The target is a CesT family type III secretion system chaperone from Erwinia.

Target sequence: MSASLFHRTVEPLLRHLKVDPTALAGGNSYHIEFPHYSVQLLNIHQASLLMLLSPGRIAEESDPSLPWTLLQLNMFDGERPVIHISALAEQKSLVLWTQERLTQIDAAGVIAQFDRLVARGEEVAQLCAPLPAKAKNPAQNARFSHSLRAELNRRGRRF

Starting minibinder sequence: MNMVIRQDNDDGSSTYLFVVDDVQFVLRNSSAPVVYHDLDDDDRLIVAVEGKDGEIYYIYAERLN

A model of the two together, with the target as the first chain:
């Protein structure tokens, strides 16, 4: 059986991460938990790859200027793909995301898109981290990502 | 490297790939969400899943490499 376009698009990233992609063939989404953040790969309408990164929660005692700093990071800079910083106000959390059509992205592109998303996510996480920061538990990140999926479903952005 | 990859299947189950110190383990087609994992004394991966009743069940993941 031939792999779906979505899986074929994501497969180079899985190999870049040194995992055996054949163990993961056949799904319509991937959720990748790292010690400090998580990344979701979603197949939107069987046509687009949506990458989302969850850099963590905003500390309750954060600087009141933090939202202005984050908005400044959202300023256009001429780089592609555009990395968006969004907030989930009810969860007091941030999500970074970027999107490309499956027909417009190749192996080098998916890896570059992931690396840029992670780099921006690490920058955002540093701006938002309370001290001392603990390494995030992968299970806790998985539960946080389920909440993000529920918000996307409420907004009608199912894949 | 350490990470967990969850792939959601069309039937509502999920397949999980765990990378623990470069060793890879898989739990295929689990209908229960994973809440915890750790190595035992024999370097087997014990995975805790939460059943529909809220009970925690422990199972071993299959080693790949």
């Amino acid at each position: 059986m031939s792999a779906s376009l979505f899986h074929r698009t994501v497969e180079p990233l899985l190999r870049h991460l040194k995992v055996d992609p054949t163990a993961l063939a056949g799904g319509n989404s991937y959720h990748i938990e790292f010690p400090h953040y998580s990344v979701q790969l979603l197949n939107i309408h069987q046509a687009s790859l949506l990458m989302l990164l969850s850099p963590g929660r905003i500390a309750e005692e954060s600087d009141p200027s933090l939202p202005w700093t984050l908005l400044q990071l959202n300023m256009f800079d001429g780089e592609r793909p555009v990395i968006h910083i969004s907030a989930l106000a009810e969860q007091k959390s941030l999500v970074l995301w970027t999107q490309e059509r499956l027909t417009q992205i190749d192996a080098a592109g998916v890896i570059a898109q992931f690396d840029r998303l992670v780099a921006r996510g690490e920058e955002v996480a540093q701006l938002c981290a309370p001290l001392p920061a603990k390494a995030k538990n992968p299970a806790q990140n998985a539960r946080f990502s389920h909440s993000l999926r529920a918000e996307l479903n409420r907004r009608g952005r199912r894949f | 490297m350490n990470m967990v990859i969850r792939q959601d299947n069309d039937d509502g189950s999920s397949t999980y790939l765990f990378v623990v110190d470069d060793v890879q383990f898989v739990l295929r087609n689990s209908s229960a969400p994973v809440v915890y994992h750790d190595l035992d004394d024999d370097d087997r991966l014990i995975v805790a899943v939460e059943g529909k009743d809220g009970e925690i069940y422990y199972i071993y993941a299959e080693r790949l490499n």

All structures and effects described here were predicted by computation and judged at the binding interface; none was measured.

## Ile5Glu and Asp8Glu

The mutant combining Ile5Glu and Asp8Glu scored far below the starting design and yielded no reliable binding pose. In the binder's first strand, Ile5 had rested against target Val19, Leu24 and Ile32, while Asp8 hydrogen-bonded to target Ser29. Burying a charge among those hydrophobic residues was probably costly, though the longer side chain at position 8 may have contributed.

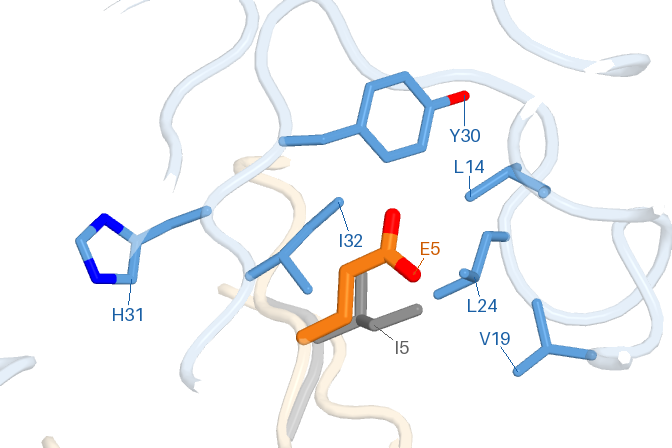
Ile5Glu on the earlier pose near target Val19, Leu24 and Ile32, with the old side chain gray, the new one orange and target residues blue. The close-ups each come from a single predicted structure, whose polar contacts are dashed; the description keeps to bonds found in a majority of the models.

## Met3Ile and Ile5Thr

Met3Ile with Ile5Thr was expected to reduce affinity relative to the starting design. The binder shifted, and Ile3 kept target Phe34 while exchanging target Leu17 for Val19. Thr5 retained only Leu24 of its three target partners, suggesting that a smaller, more polar side chain covered this patch poorly.

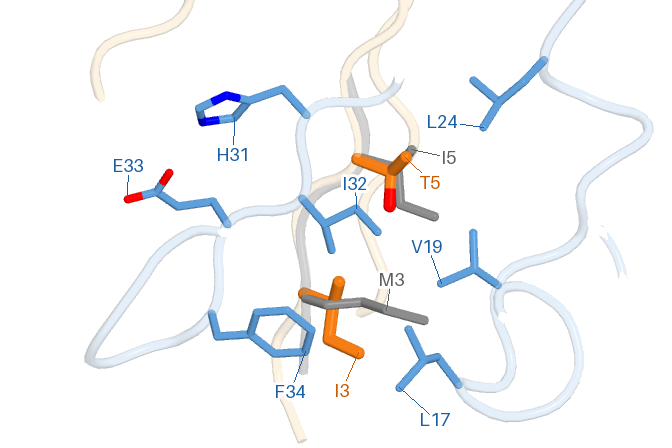
Met3Ile and Ile5Thr near target Leu17, Val19, Leu24, Ile32 and Phe34.

## Asn2Asp and Tyr36Asp

Together, Asn2Asp and Tyr36Asp scored above the starting design, and this mutant became the current lead. Position 2 only grazed the target either way. In the fourth strand, Tyr36 had made no lasting contact, but Asp36 lay against target Phe144 and hydrogen-bonded to the backbone of Ser145.

In the shifted pose, binder Asp38 also met target Leu148 and formed a salt bridge with Arg149. Engaging this target helix plausibly explained the gain.

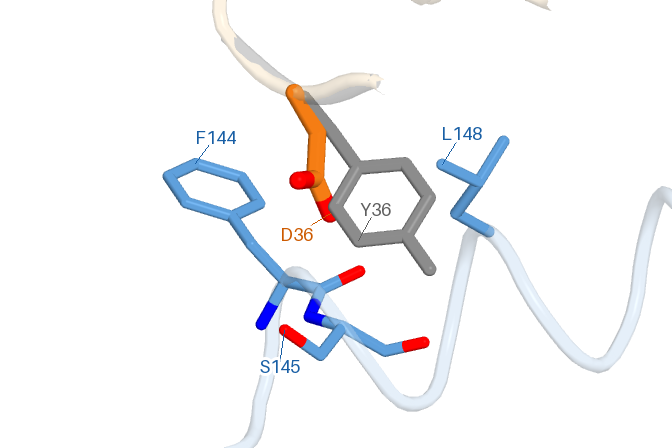
Tyr36Asp beside target Phe144, Ser145 and Leu148.

## Asp2Lys and Asp41Tyr

Introducing Asp2Lys and Asp41Tyr put the mutant far below the current lead, with no dependable pose. Both binder aspartates sat in loops and had little or no target contact. The substitutions made the binder less negative, but the contacts did not explain the loss.

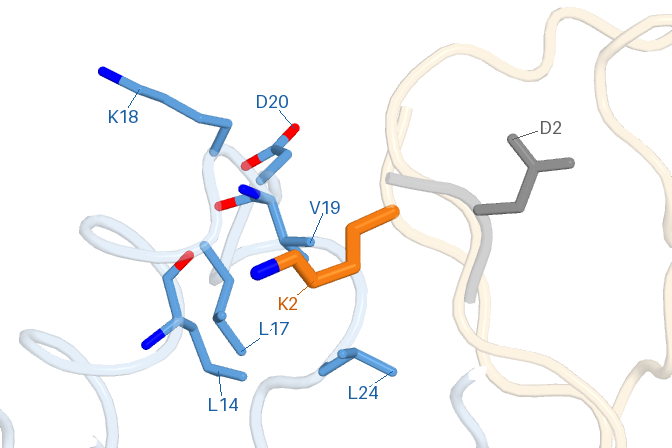
Asp2Lys on the earlier pose near target Leu17, Lys18, Val19 and Asp20.

## Val4Ile and Leu17Ala

Val4Ile plus Leu17Ala was predicted to reduce affinity. Ile4 preserved the backbone hydrogen bond to target Glu33. In the second strand, binder Leu17 had touched target Val19 and Leu24, whereas alanine reached only Leu24, and binder Met3 also lost target Ile32. Thinner hydrophobic packing may have outweighed a new contact between binder Ile56 and target Phe144.

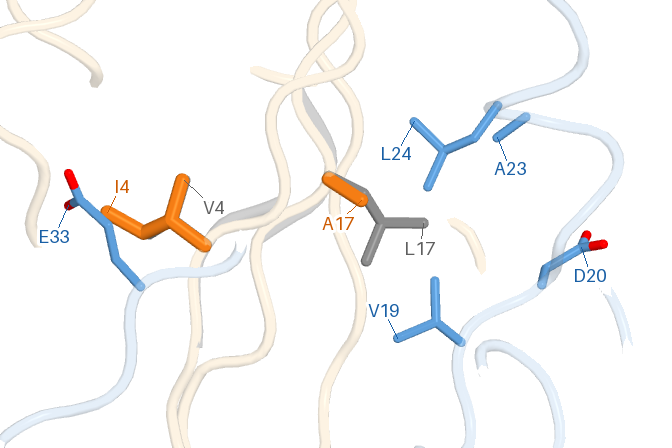
Leu17Ala and Val4Ile with target Val19, Leu24 and Glu33.

## Asp38Gly and Tyr60Arg

The Asp38Gly and Tyr60Arg mutant scored level with the current lead and was not kept. Gly38 gave up the salt bridge to target Arg149 and most contact with Leu148, while Arg60 lost the tyrosine's faint contact with target Arg155. The salt bridge therefore seemed dispensable, unless other changes compensated.

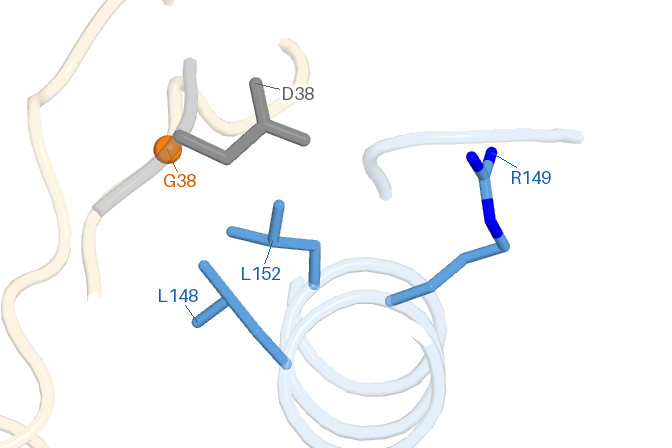
Asp38Gly beside target Leu148, Arg149 and Leu152.

## Met3Phe and Asp10Ala

Met3Phe with Asp10Ala was expected to enhance affinity, and both were carried forward. Methionine had been touching target Leu17, Val19, Ile32 and Phe34; phenylalanine kept the last three, and its rigid ring may have suited these hydrophobic neighbors better. In a binder loop, Ala10 dropped a marginal contact with target Asn28.

Elsewhere, binder Val35 gained target Phe144, and a salt bridge from binder Asp40 to target Arg157 appeared as the one to Arg149 vanished. Neither substitution could be credited alone.

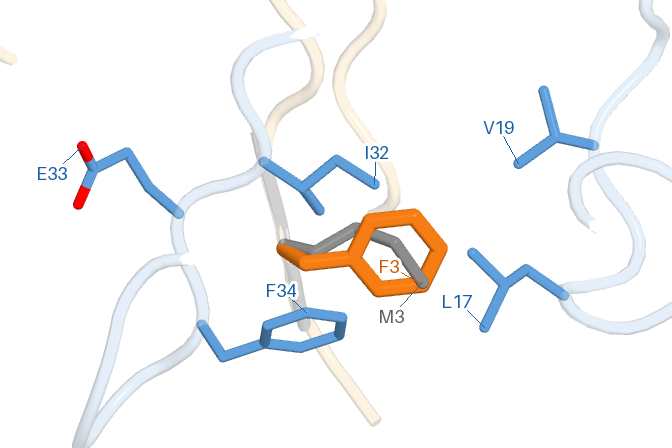
Met3Phe among target Leu17, Val19, Ile32 and Phe34.

## Gln7Ala and Ile46Val

Gln7Ala and Ile46Val lifted the score above the current lead, and the mutant replaced it. Ala7 shed the glutamine's hydrogen bonds to target Ala25, Gly26 and Tyr30 but stayed against Leu24 and Tyr30. Next door, binder Asp8 picked up backbone hydrogen bonds to target Asn28 and Ser29, so the smaller residue perhaps let the strands pair more closely.

In the fifth strand, Val46 kept target Leu152 and traded Arg155 for Leu148, a more natural hydrophobic partner. The gain came despite losing the salt bridge to target Arg157.

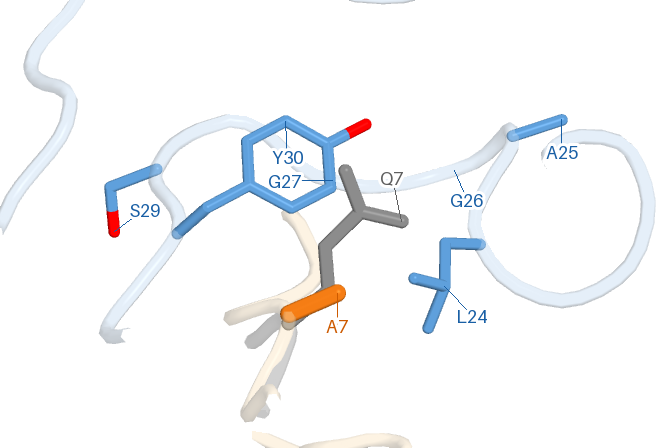
Gln7Ala near target Leu24, Ala25, Gly26 and Tyr30.

## Asp40Gly and Ile59Val

With Asp40Gly and Ile59Val, the score fell far below the current lead and no trustworthy pose emerged. Asp40 had only brushed target Leu152, and Ile59 target Arg155. Such slight contacts could not account for the drop, although glycine may have destabilized the binder's fourth strand.

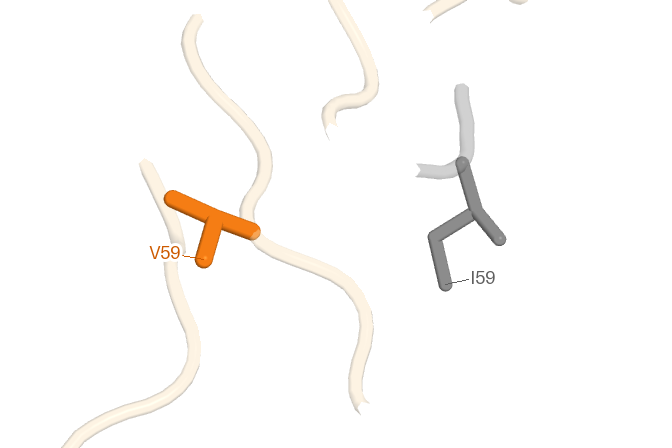
Ile59Val on the earlier pose, with no target residue close enough to draw.

## Arg28Gln and Val35Ala

Arg28Gln with Val35Ala left predicted affinity essentially unchanged, and the current lead stayed. The binder's loop residue 28 lost only a glancing contact with target Ala23. Ala35 still reached target Phe144, suggesting that a methyl group sufficed there.

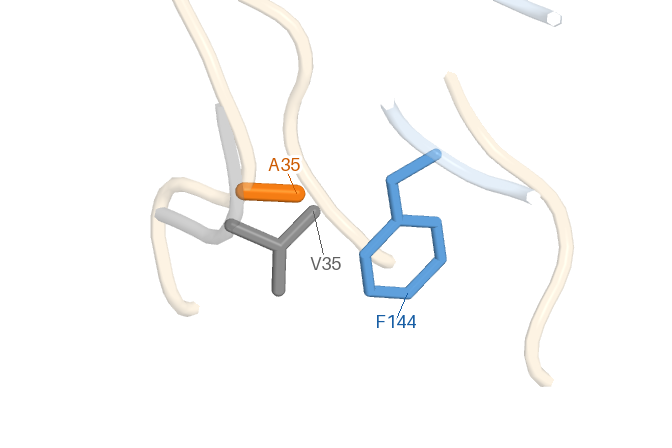
Val35Ala beside target Phe144.

## Phe3Trp and Asn9Ser

The mutant carrying Phe3Trp and Asn9Ser scored far below the current lead and could not be placed with confidence. Phe3 had nestled against target Leu17, Val19 and Phe34, while Asn9 merely skimmed the target around Gly27. Tryptophan's larger ring system may not have fitted.

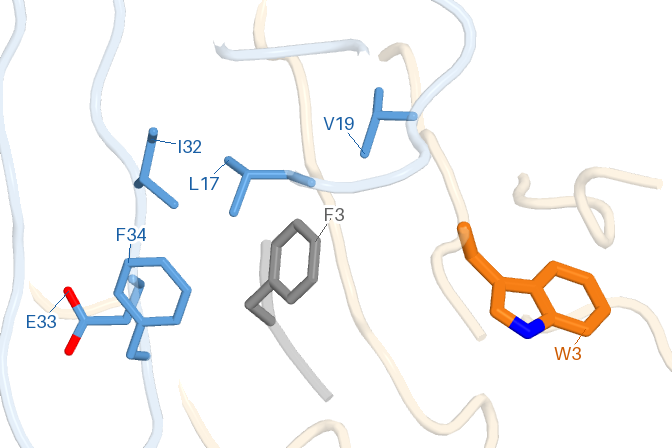
Phe3Trp on the earlier pose near target Leu17, Val19 and Phe34.

## Phe3Trp and Val19Ala

Pairing Phe3Trp with Val19Ala was expected to reduce affinity sharply, again without a reliable pose. Binder Val19, in the second strand, had hardly touched the target's own Val19. Two similar losses with different partner substitutions pointed toward the shared tryptophan, without proving it responsible.

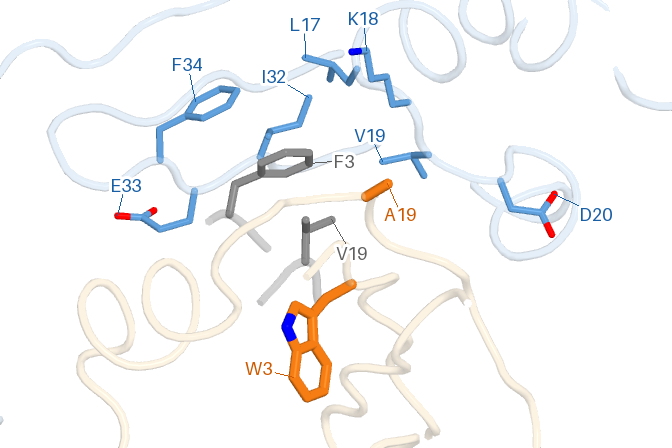
Phe3Trp and Val19Ala on the earlier pose near target Leu17, Val19 and Phe34.

## Ala10Gln and Gln24Phe

Ala10Gln plus Gln24Phe scored below the current lead. Gln10 added contact with target Asn28. In the third strand, Gln24 had hydrogen-bonded to the backbone of target Lys18 and Asp20; phenylalanine could only lean against Lys18 and Val19. Losing those bonds, along with binder Ile5's contact with target Val19, probably outweighed the added packing.

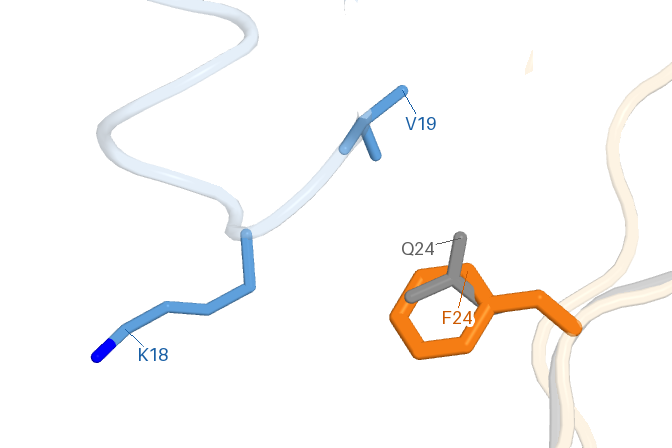
Gln24Phe beside target Lys18 and Val19.

## Ile5Phe and Val35Ala

A large reduction in affinity was predicted for Ile5Phe with Val35Ala. Ala35 kept target Phe144 and had been tolerated earlier in the same lead, making Phe5 the likelier cause. The ring gained target Leu14 and Tyr30, kept Leu24 and Ile32, and lost Val19. Touching more residues evidently did not ensure a better fit, perhaps because the ring crowded the site.

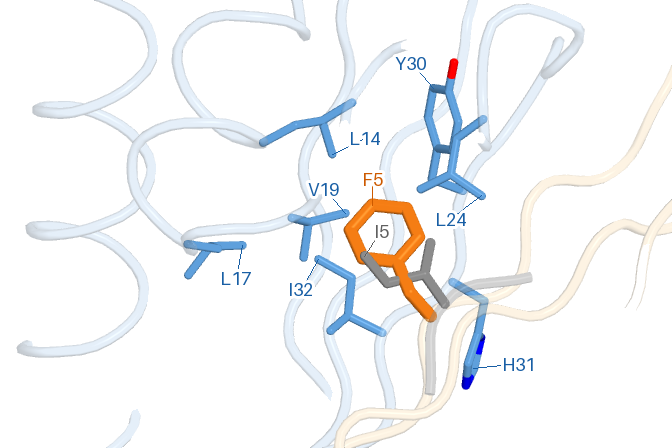
Ile5Phe among target Leu14, Val19, Leu24, Tyr30 and Ile32.

## Asp2Leu and Phe3Tyr

Asp2Leu and Phe3Tyr together scored far below the current lead, leaving the pose uncertain. Asp2 had only grazed target Pro35. Tyrosine may have forced a polar hydroxyl among target Leu17, Val19 and Phe34, but Asp2 had also been replaced in an earlier large loss, so either substitution could have mattered.

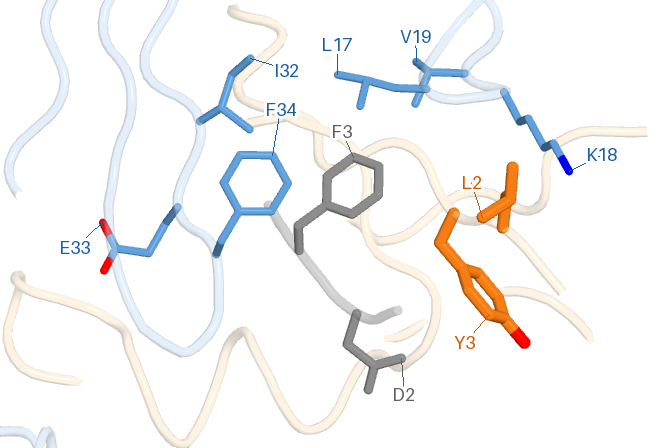
Phe3Tyr and Asp2Leu on the earlier pose near target Leu17, Val19 and Phe34.

## Val4Ile and Asp40Ala

Val4Ile with Asp40Ala was expected to reduce affinity greatly. Ile4 kept its backbone bond to target Glu33, and position 40 remained peripheral. However, the binder shifted, separating its Val35 from target Phe144 and its Asp38 from Leu152, and breaking the hydrogen bond between its Tyr58 and target Arg155. Both positions had changed in earlier lower-scoring mutants, so the cause remained ambiguous.

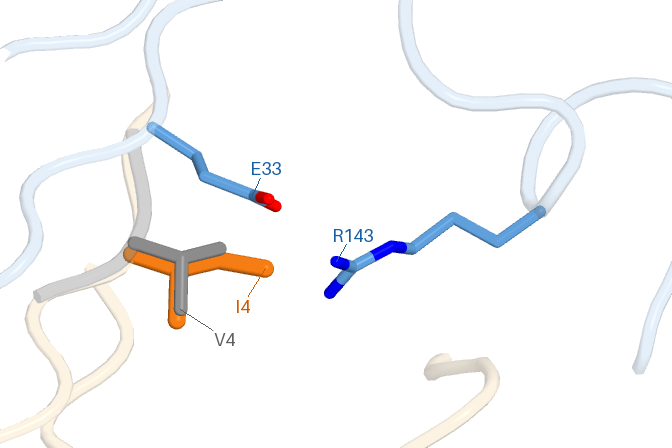
Val4Ile near target Glu33 and Arg143.

## Ala10Gly and Val35Ile

The combination of Ala10Gly and Val35Ile scored far below the current lead. Gly10 lost faint contacts with target Gly26 and Asn28, and Ile35 no longer met target Phe144. The pose moved, again costing the binder's Asp38 contact with target Leu152 and its Tyr58 bond to Arg155. Extra bulk at position 35 or a more flexible loop could have been responsible.

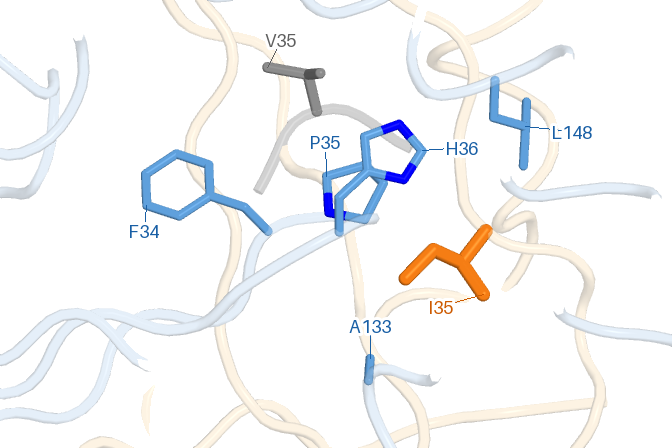
Val35Ile with target Phe34, Pro35, His36 and Leu148.

## What the predictions favor

The best design carried Asn2Asp, Met3Phe, Gln7Ala, Asp10Ala, Tyr36Asp and Ile46Val. It scored far above the starting design, with a confidently modelled interface.

Final sequence: MDFVIRADNADGSSTYLFVVDDVQFVLRNSSAPVVDHDLDDDDRLVVAVEGKDGEIYYIYAERLN

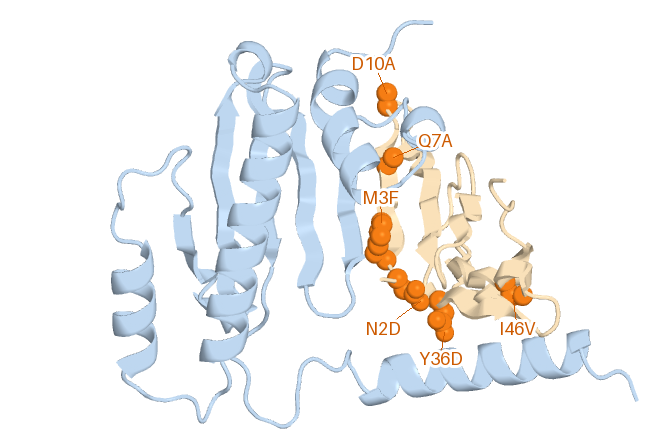
The final complex, with the target pale blue, the binder pale orange and side chains that differ from the start as orange spheres.

The predictions favor a binder strand that pairs through the backbone of positions 4, 6 and 8 with target Glu33, His31, Ser29 and Asn28. The neighboring hydrophobic patch, including target Val19, Leu24, Ile32 and Phe34, appears to want phenylalanine at binder position 3, isoleucine at 5, a small residue at 7 and leucine at 17. Glutamine at 24 supplies hydrogen bonds to the target backbone beside it.

Along the target helix bearing Phe144, Leu148 and Leu152, the models favor valine or alanine at binder position 35, aspartate at 36 and valine at 46, with binder Tyr58 bonded to target Arg155. Salt bridges seemed less important than this packing.

Because substitutions came in pairs, individual preferences remain inferences. The predictions argue against tryptophan or tyrosine at binder position 3, polar or aromatic residues at 5, alanine at 17, phenylalanine at 24 and isoleucine at 4 or 35. They also advise caution in replacing binder Asp2 or Asp40, however little these touch the target.